Student: I'm studying a nanobody against a PucR family transcriptional regulator from Micrococcaceae, and I'd like to learn what makes a design better against this target.
Target: MPGPGLVAMARRLLAPLMSDGGTGMRETLEAYLRHSGNTRETCRELFIHRNTLTYRLRKIEELLRLDLDDGEVRATCLLALRIVAAGT
Starting nanobody: QVQLVESGGALVQPGGSLRLSCAASGFTISDAIVRWYRQAPGKEREWVAGMIVLFGVTSYEDSVKGRFTISRDDARNTVYLQMNSLKPEDTAVYYCNVNDDTEYWGQGTQVTVSS
How does the starting design sit?

Tutor: Mostly across target helices, with a nearby loop at one edge. These are computed predictions, not measurements: each binding call rests on how the interface scores in a modelled structure. Residues are numbered sequentially along each chain. In CDR1, the binder's D31 touches the target's G5 and its backbone hydrogen-bonds to R12, while I33 lies on R12 and L13. In CDR2, I52, L54 and F55 meet a greasy patch including L6, M9, T76 and L79; V57 rests on E72 and V73, and S59 hydrogen-bonds to the backbone of D67. Framework K65 pairs with D67. In CDR3, N99 touches R12 and D100 forms a salt bridge with R65. That is our first template.

Student: What happens to binding of the target when the binder carries I33L + D100L?

Tutor: Binding probably deteriorates, and by a large margin, so the template stays. I33 covers the target's R12 and L13, and D100 pairs with R65. In the mutant, neither leucine has a reliable predicted placement. Leucine has no charge to offer R65, which may matter more than the mild I33L change, but the two weren't separated.

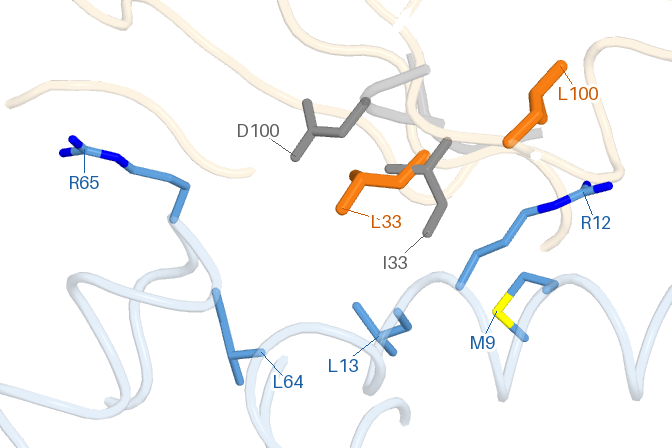
The I33L + D100L substitutions (old side chains gray, new ones orange) near the target's M9, R12, L13, L64 and R65 (blue). These views use one predicted model apiece and draw its polar contacts as dashes; only those that persist from model to model count as bonds in the text.

Student: I'd be thankful if you could tell me whether the I52N + N99T variant loses or gains affinity relative to the template.

Tutor: It is predicted to lose a great deal, and the template is unchanged. I52, in CDR2, presses against the target's M9 and L13; N99, in CDR3, touches R12. The model can't place either replacement with confidence. Asparagine is polar where isoleucine met greasy side chains, a likely part of the problem, though N99T came along too.

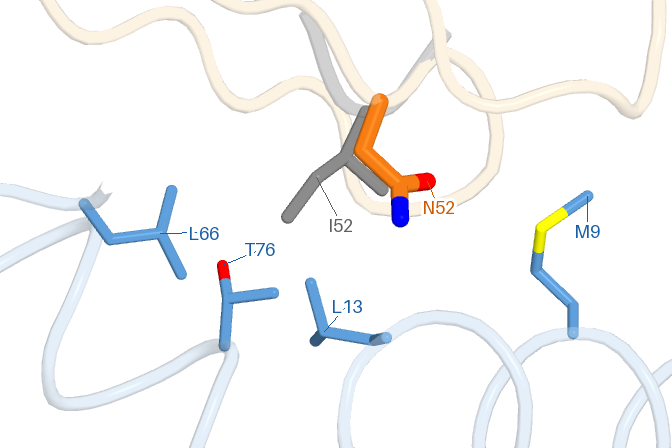
The I52N substitution beside the target's M9, L13, L66 and T76.

Student: Please excuse the basic question, but what does D31Y + V57T do to affinity for the target?

Tutor: The prediction is that it raises it, so this mutant becomes the template. Y31 still touches the target's G5 and now reaches L6, while its backbone keeps the hydrogen bond to R12. T57 gives up E72, stays on V73, and both touches and hydrogen-bonds to T76. I52 loses M9 and F55 loses L6, so not everything improves. A plausible reading is that a large aromatic ring suits L6 better than a small charged group does, but the pair shares the credit.

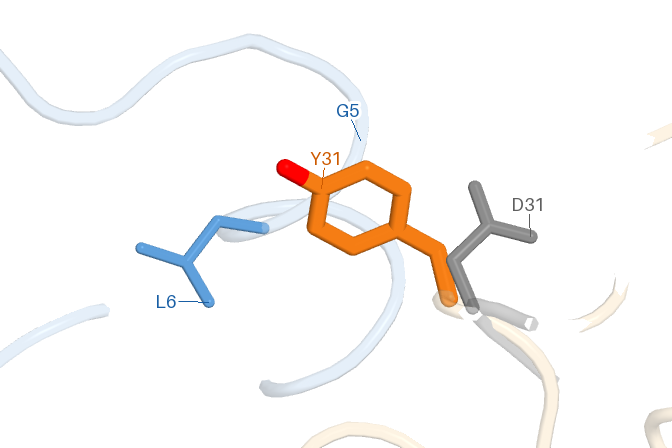
The D31Y substitution beside the target's G5 and L6.

Student: How would binding shift if the binder took on I52L + F55H?

Tutor: It would likely weaken severely, so the template holds. Before the change, I52 rests on the target's L13, and F55 fills a spot among M9, T76 and L79. Afterwards, neither side chain has a dependable position. Histidine is more polar than phenylalanine, which probably suits those neighbors less; I52L is a gentler change, but its share is unknown.

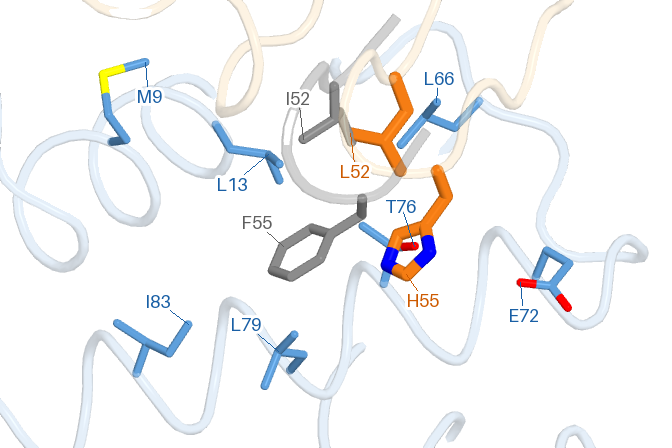
The I52L + F55H substitutions among the target's M9, L13, L66, E72, T76, L79 and I83.

Student: I need a binder at least as good as the template. Does the F55L + D100S variant clear that bar?

Tutor: No, it is predicted to fall short, clearly though not drastically. The template stays. L55 keeps the target's M9 but loses T76 and L79. S100 gives up the salt bridge with R65, though its backbone now hydrogen-bonds to R12. Y37's hydrogen bond to R65 also goes, while I52 regains M9. Serine's lack of charge explains the missing salt bridge; how much each substitution costs is unresolved.

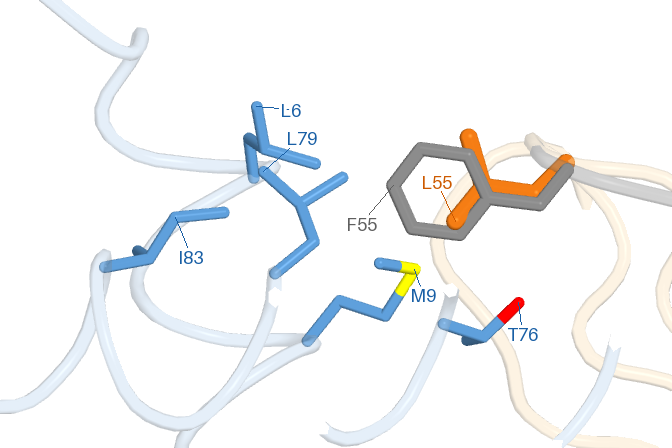
The F55L substitution near the target's L6, M9, T76, L79 and I83.

Student: If you have time, could you check whether S59H + N99H gives the target a stronger partner than the template?

Tutor: No, a much weaker one by prediction, so we keep the template. There, S59 hydrogen-bonds to the backbone of the target's R65 and lies against L66, while N99 hydrogen-bonds to R12. Neither histidine gets a trustworthy placement. Histidine is bulkier than serine or asparagine, so crowding is possible, but the contacts can't confirm it.

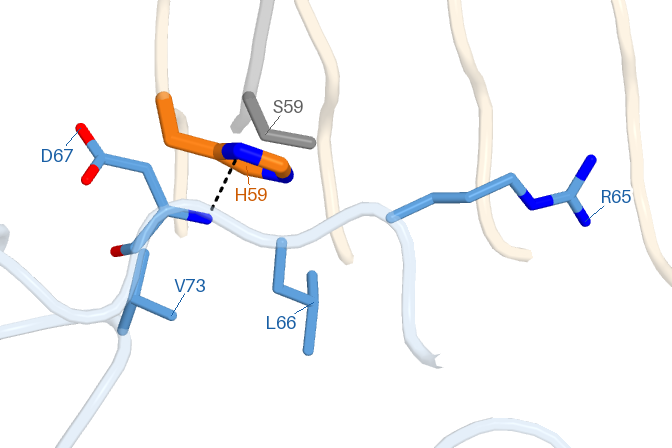
The S59H substitution near the target's R65, L66, D67 and V73.

Student: What happens to binding when the binder carries F55A + T58I?

Tutor: Binding probably deteriorates, and badly; the template remains. F55 contacts the target's M9, T76 and L79, whereas T58 only grazes V73. Both new side chains lack a settled pose. Alanine is far too small to replace the ring's contacts, which is the likelier cause, though T58I could contribute.

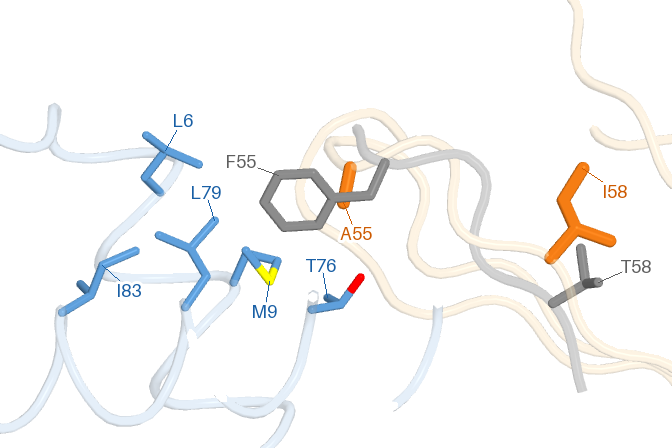
The F55A + T58I substitutions near the target's L6, M9, T76, L79 and I83.

Student: Does the I29L + L54Y variant lose or gain affinity relative to the template?

Tutor: It is predicted to gain affinity, and it becomes the new template. Position 29 has no steady target contact before or after. At 54, leucine only skims the target's L6 and M9, while tyrosine lies firmly against both, plausibly because its ring offers more surface. I52 also regains M9. D100 swaps its salt bridge from R65 to R12 and adds a backbone hydrogen bond there, while N99 no longer packs against R12. The contacts favor L54Y as the source, without proving it.

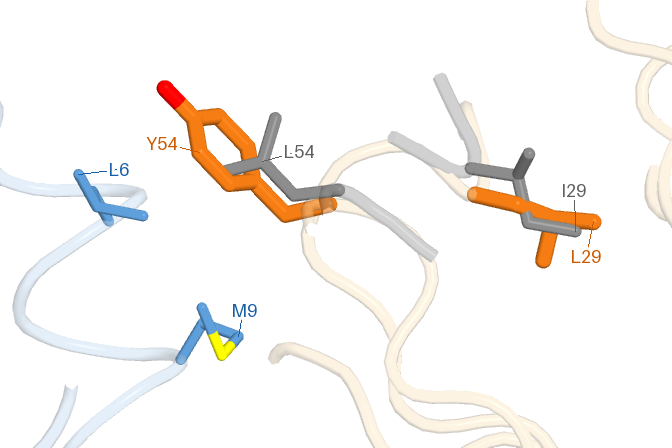
The I29L + L54Y substitutions, with the target's L6 and M9.

Student: What does Y31P + R35W do to affinity for the target?

Tutor: It is predicted to reduce it sharply, so the template carries on. Y31 covers the target's G5 and L6 with a backbone hydrogen bond to R12, and R35 lies along R65. Neither replacement is placed convincingly. Proline lacks tyrosine's aromatic ring and has a backbone nitrogen with no hydrogen to donate, so it may fit poorly here; R35W is an equally open suspect.

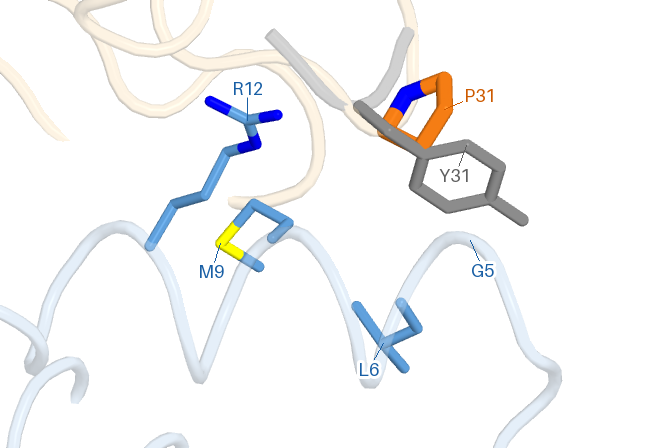
The Y31P substitution near the target's G5, L6, M9 and R12.

Student: How would binding shift if the binder took on S30K + Y54G?

Tutor: It would likely weaken a lot, leaving the template in place. K30 merely brushes the target's M9, where S30 had no steady contact. G54 loses L6 and keeps only a faint touch on M9. F55 picks up L6 and I83, but hydrogen bonds to R12 from N99 and from D100's backbone vanish. Glycine has no side chain to cover the greasy patch, a probable weakness, though S30K isn't cleared.

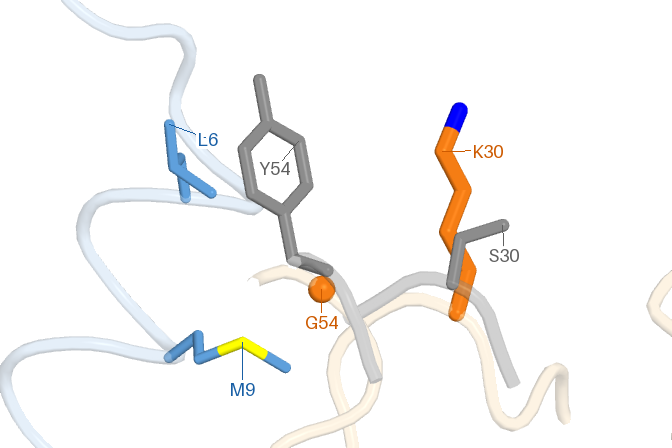
The S30K + Y54G substitutions beside the target's L6 and M9.

Student: Does the Y54L + F55I + S59F variant clear the bar set by the template?

Tutor: No, it is predicted to fall plainly short, and the template stands. L54 keeps the target's L6 but loses M9; I55 keeps only T76; F59 still lies on L66. R35 gains a hydrogen bond to the backbone of R65, W47 gains L66 and I52 gains T76, yet N99 loses its hydrogen bond to R12. Two aromatic rings have become smaller aliphatic groups, which may thin the CDR2 contact, but three substitutions moved together.

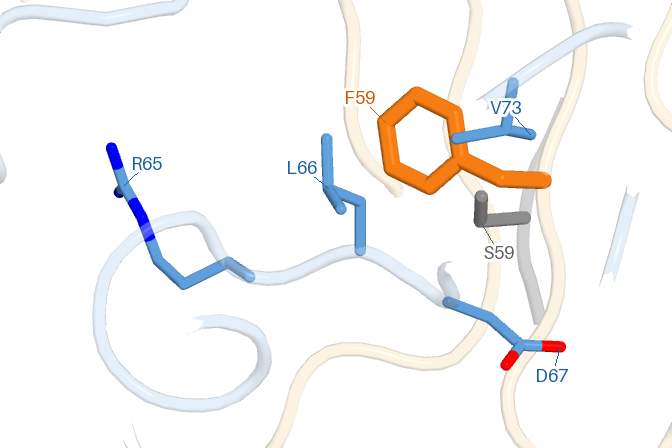
The S59F substitution near the target's R65, L66, D67 and V73.

Student: Does Y31M + A32V + F55Y give the target a stronger partner than the template?

Tutor: No, a far weaker one in the predictions, so the template is retained. Y31 contacts the target's G5 and L6, A32 just grazes R12, and F55 meets M9, T76 and L79. All three replacements lack a reliable pose. Tyrosine keeps a ring at 55 but adds a polar hydroxyl, perhaps unwelcome in greasy surroundings. The combination can't tell us which change did the harm.

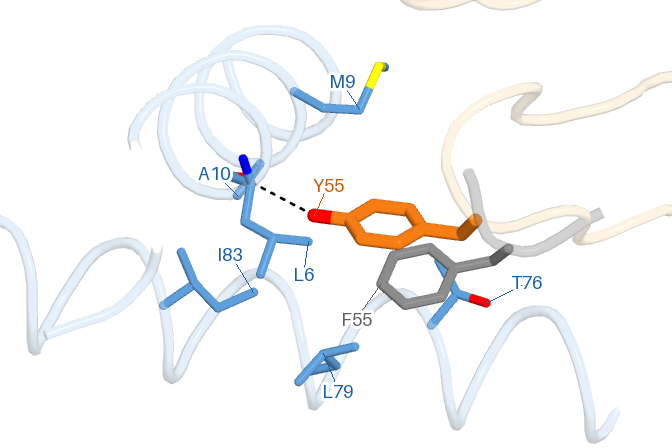
The F55Y substitution among the target's L6, M9, A10, T76, L79 and I83.

Student: What happens to binding with Y54G + G56S + D101E?

Tutor: Binding probably deteriorates, by a clear but not extreme amount. The template stays. G54 only skims the target's L6 and M9. S56 makes no steady contact, just like G56, and E101 brushes R12 much as D101 did. F55 gains L6 and I83 and K65 packs against D67, but N99 loses its hydrogen bond to R12. Losing the tyrosine side chain is the most visible deficit, though not an isolated one.

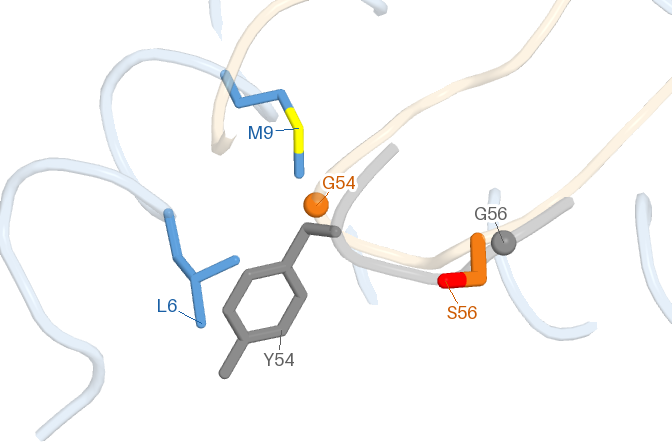
The Y54G + G56S substitutions beside the target's L6 and M9.

Student: Does the Y31M + R35Q variant lose or gain affinity?

Tutor: It is predicted to lose affinity heavily, so there is no new template. Y31's contacts with the target's G5 and L6, and R35's with R65, are replaced by side chains the model cannot position confidently. Methionine is greasy but not aromatic, and glutamine lacks arginine's charge. Either could hurt; the pair doesn't say which.

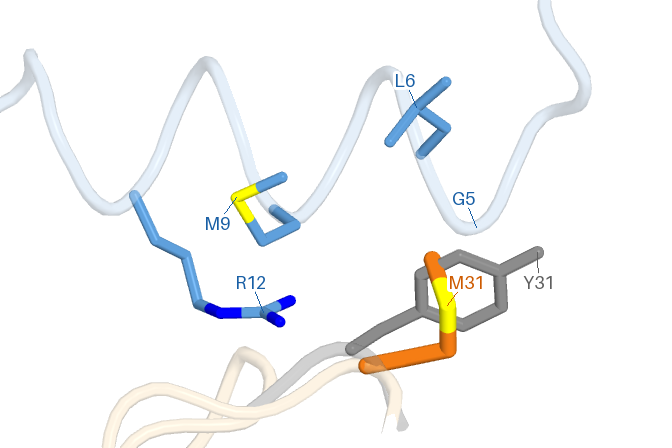
The Y31M substitution, with the variant laid onto the earlier design's pose, near the target's G5, L6, M9 and R12.

Student: What does Y54L + D100G do to affinity?

Tutor: The prediction is a large reduction, and the template is kept. L54 slips to a light touch on the target's L6 and M9. G100 keeps the backbone hydrogen bond to R12 but, having no charged side chain, cannot keep the salt bridge. R35 also loses R65, and N99 hydrogen-bonds to R12 through its backbone instead of its side chain. Both substitutions remove something, so the blame is shared.

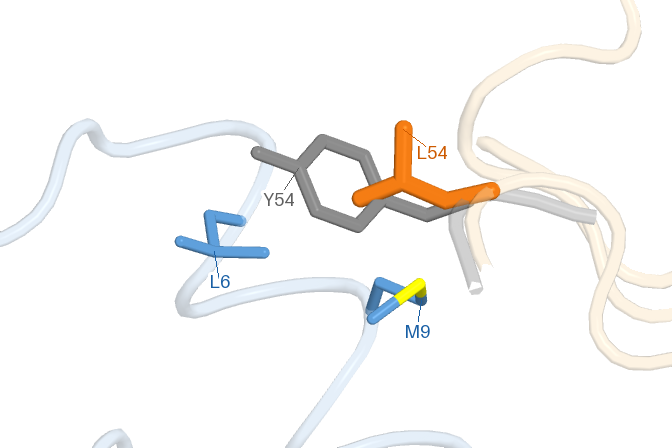
The Y54L substitution beside the target's L6 and M9.

Student: How would binding shift with Y31D + Y54G?

Tutor: It would likely weaken greatly; the template is unchanged. D31 leaves the target's G5 and L6 for M9, keeping its backbone hydrogen bond to R12. G54 barely meets L6 and M9. F55 gains I83, but N99 and D100's backbone lose their hydrogen bonds to R12. Two aromatic side chains are gone at once, probably exposing the greasy patch.

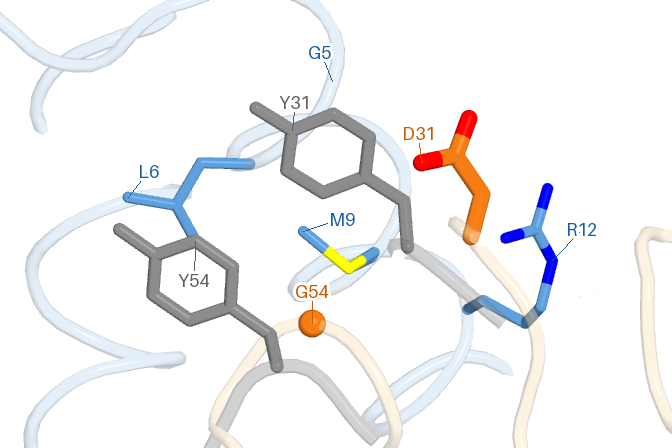
The Y31D + Y54G substitutions near the target's G5, L6, M9 and R12.

Student: Does the D101E + T102D + E103N variant clear the bar?

Tutor: Yes, and it is predicted to surpass it, so it becomes the template. The contacts don't explain why: E101 only brushes the target's R12, as D101 did, and positions 102 and 103 have no steady contact before or after. The gain belongs to the trio, with no single substitution singled out.

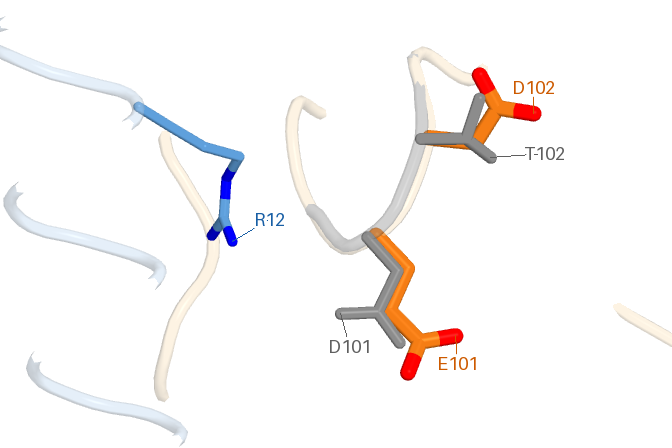
The D101E + T102D substitutions near the target's R12.

Student: Does S59Q + N99T give the target a stronger partner than the template?

Tutor: No, a weaker one by prediction, clearly but not drastically, so the template stays. Q59 still touches the target's L66 and adds V73, but S59's hydrogen bond to the backbone of D67 is gone. T99 has no steady contact, so N99's hydrogen bond to R12 is lost too. I33, W47 and I52 each drop a contact as well. The lost polar contacts may matter, but the two substitutions aren't separated.

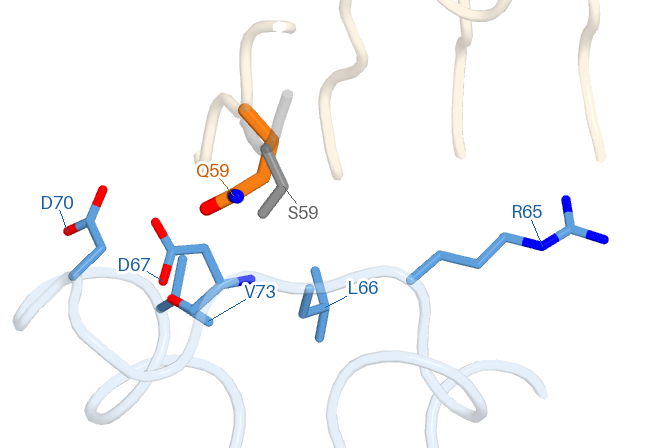
The S59Q substitution near the target's R65, L66, D67, D70 and V73.

Student: Which design is best overall?

Tutor: The current template, carrying I29L + D31Y + L54Y + V57T + D101E + T102D + E103N. It is predicted to bind far better than the starting design, with a confidently modelled interface.
Best design: QVQLVESGGALVQPGGSLRLSCAASGFTLSYAIVRWYRQAPGKEREWVAGMIVYFGTTSYEDSVKGRFTISRDDARNTVYLQMNSLKPEDTAVYYCNVNDEDNYWGQGTQVTVSS

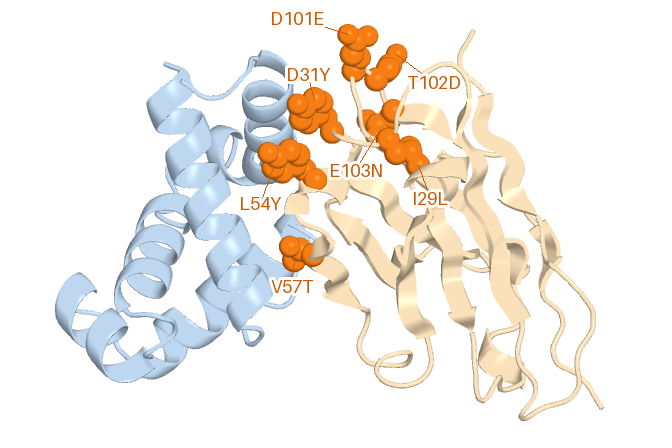
The whole complex, with the target pale blue, the binder pale orange, and side chains that differ from the start shown as orange spheres.

Student: So what does this target want from a binder?

Tutor: The predictions favor broad, greasy contact from CDR1 and CDR2, framed by polar contacts. For the target's L6 and its neighbors G5 and M9, they favor tyrosine at 31 and 54; every mutant that replaced either one fell back, though always alongside other changes. Position 55 favors phenylalanine: leucine, isoleucine, alanine, histidine and even tyrosine all appeared in weaker mutants. Keep isoleucine at 33 and 52, near L13, and be especially wary of a polar residue at 52.

Around the edge, threonine at 57 can reach V73 and T76, and a small serine at 59 can hydrogen-bond to the loop backbone. K65 pairs with D67. R35 seems worth keeping beside R65, as do N99 and the negative charge of D100 for R12. Avoid trimming the aromatics or giving up those polar partners. Most of these lessons come from combined substitutions, so they are leanings, not proofs, and the benefit of the 101–103 trio remains unexplained.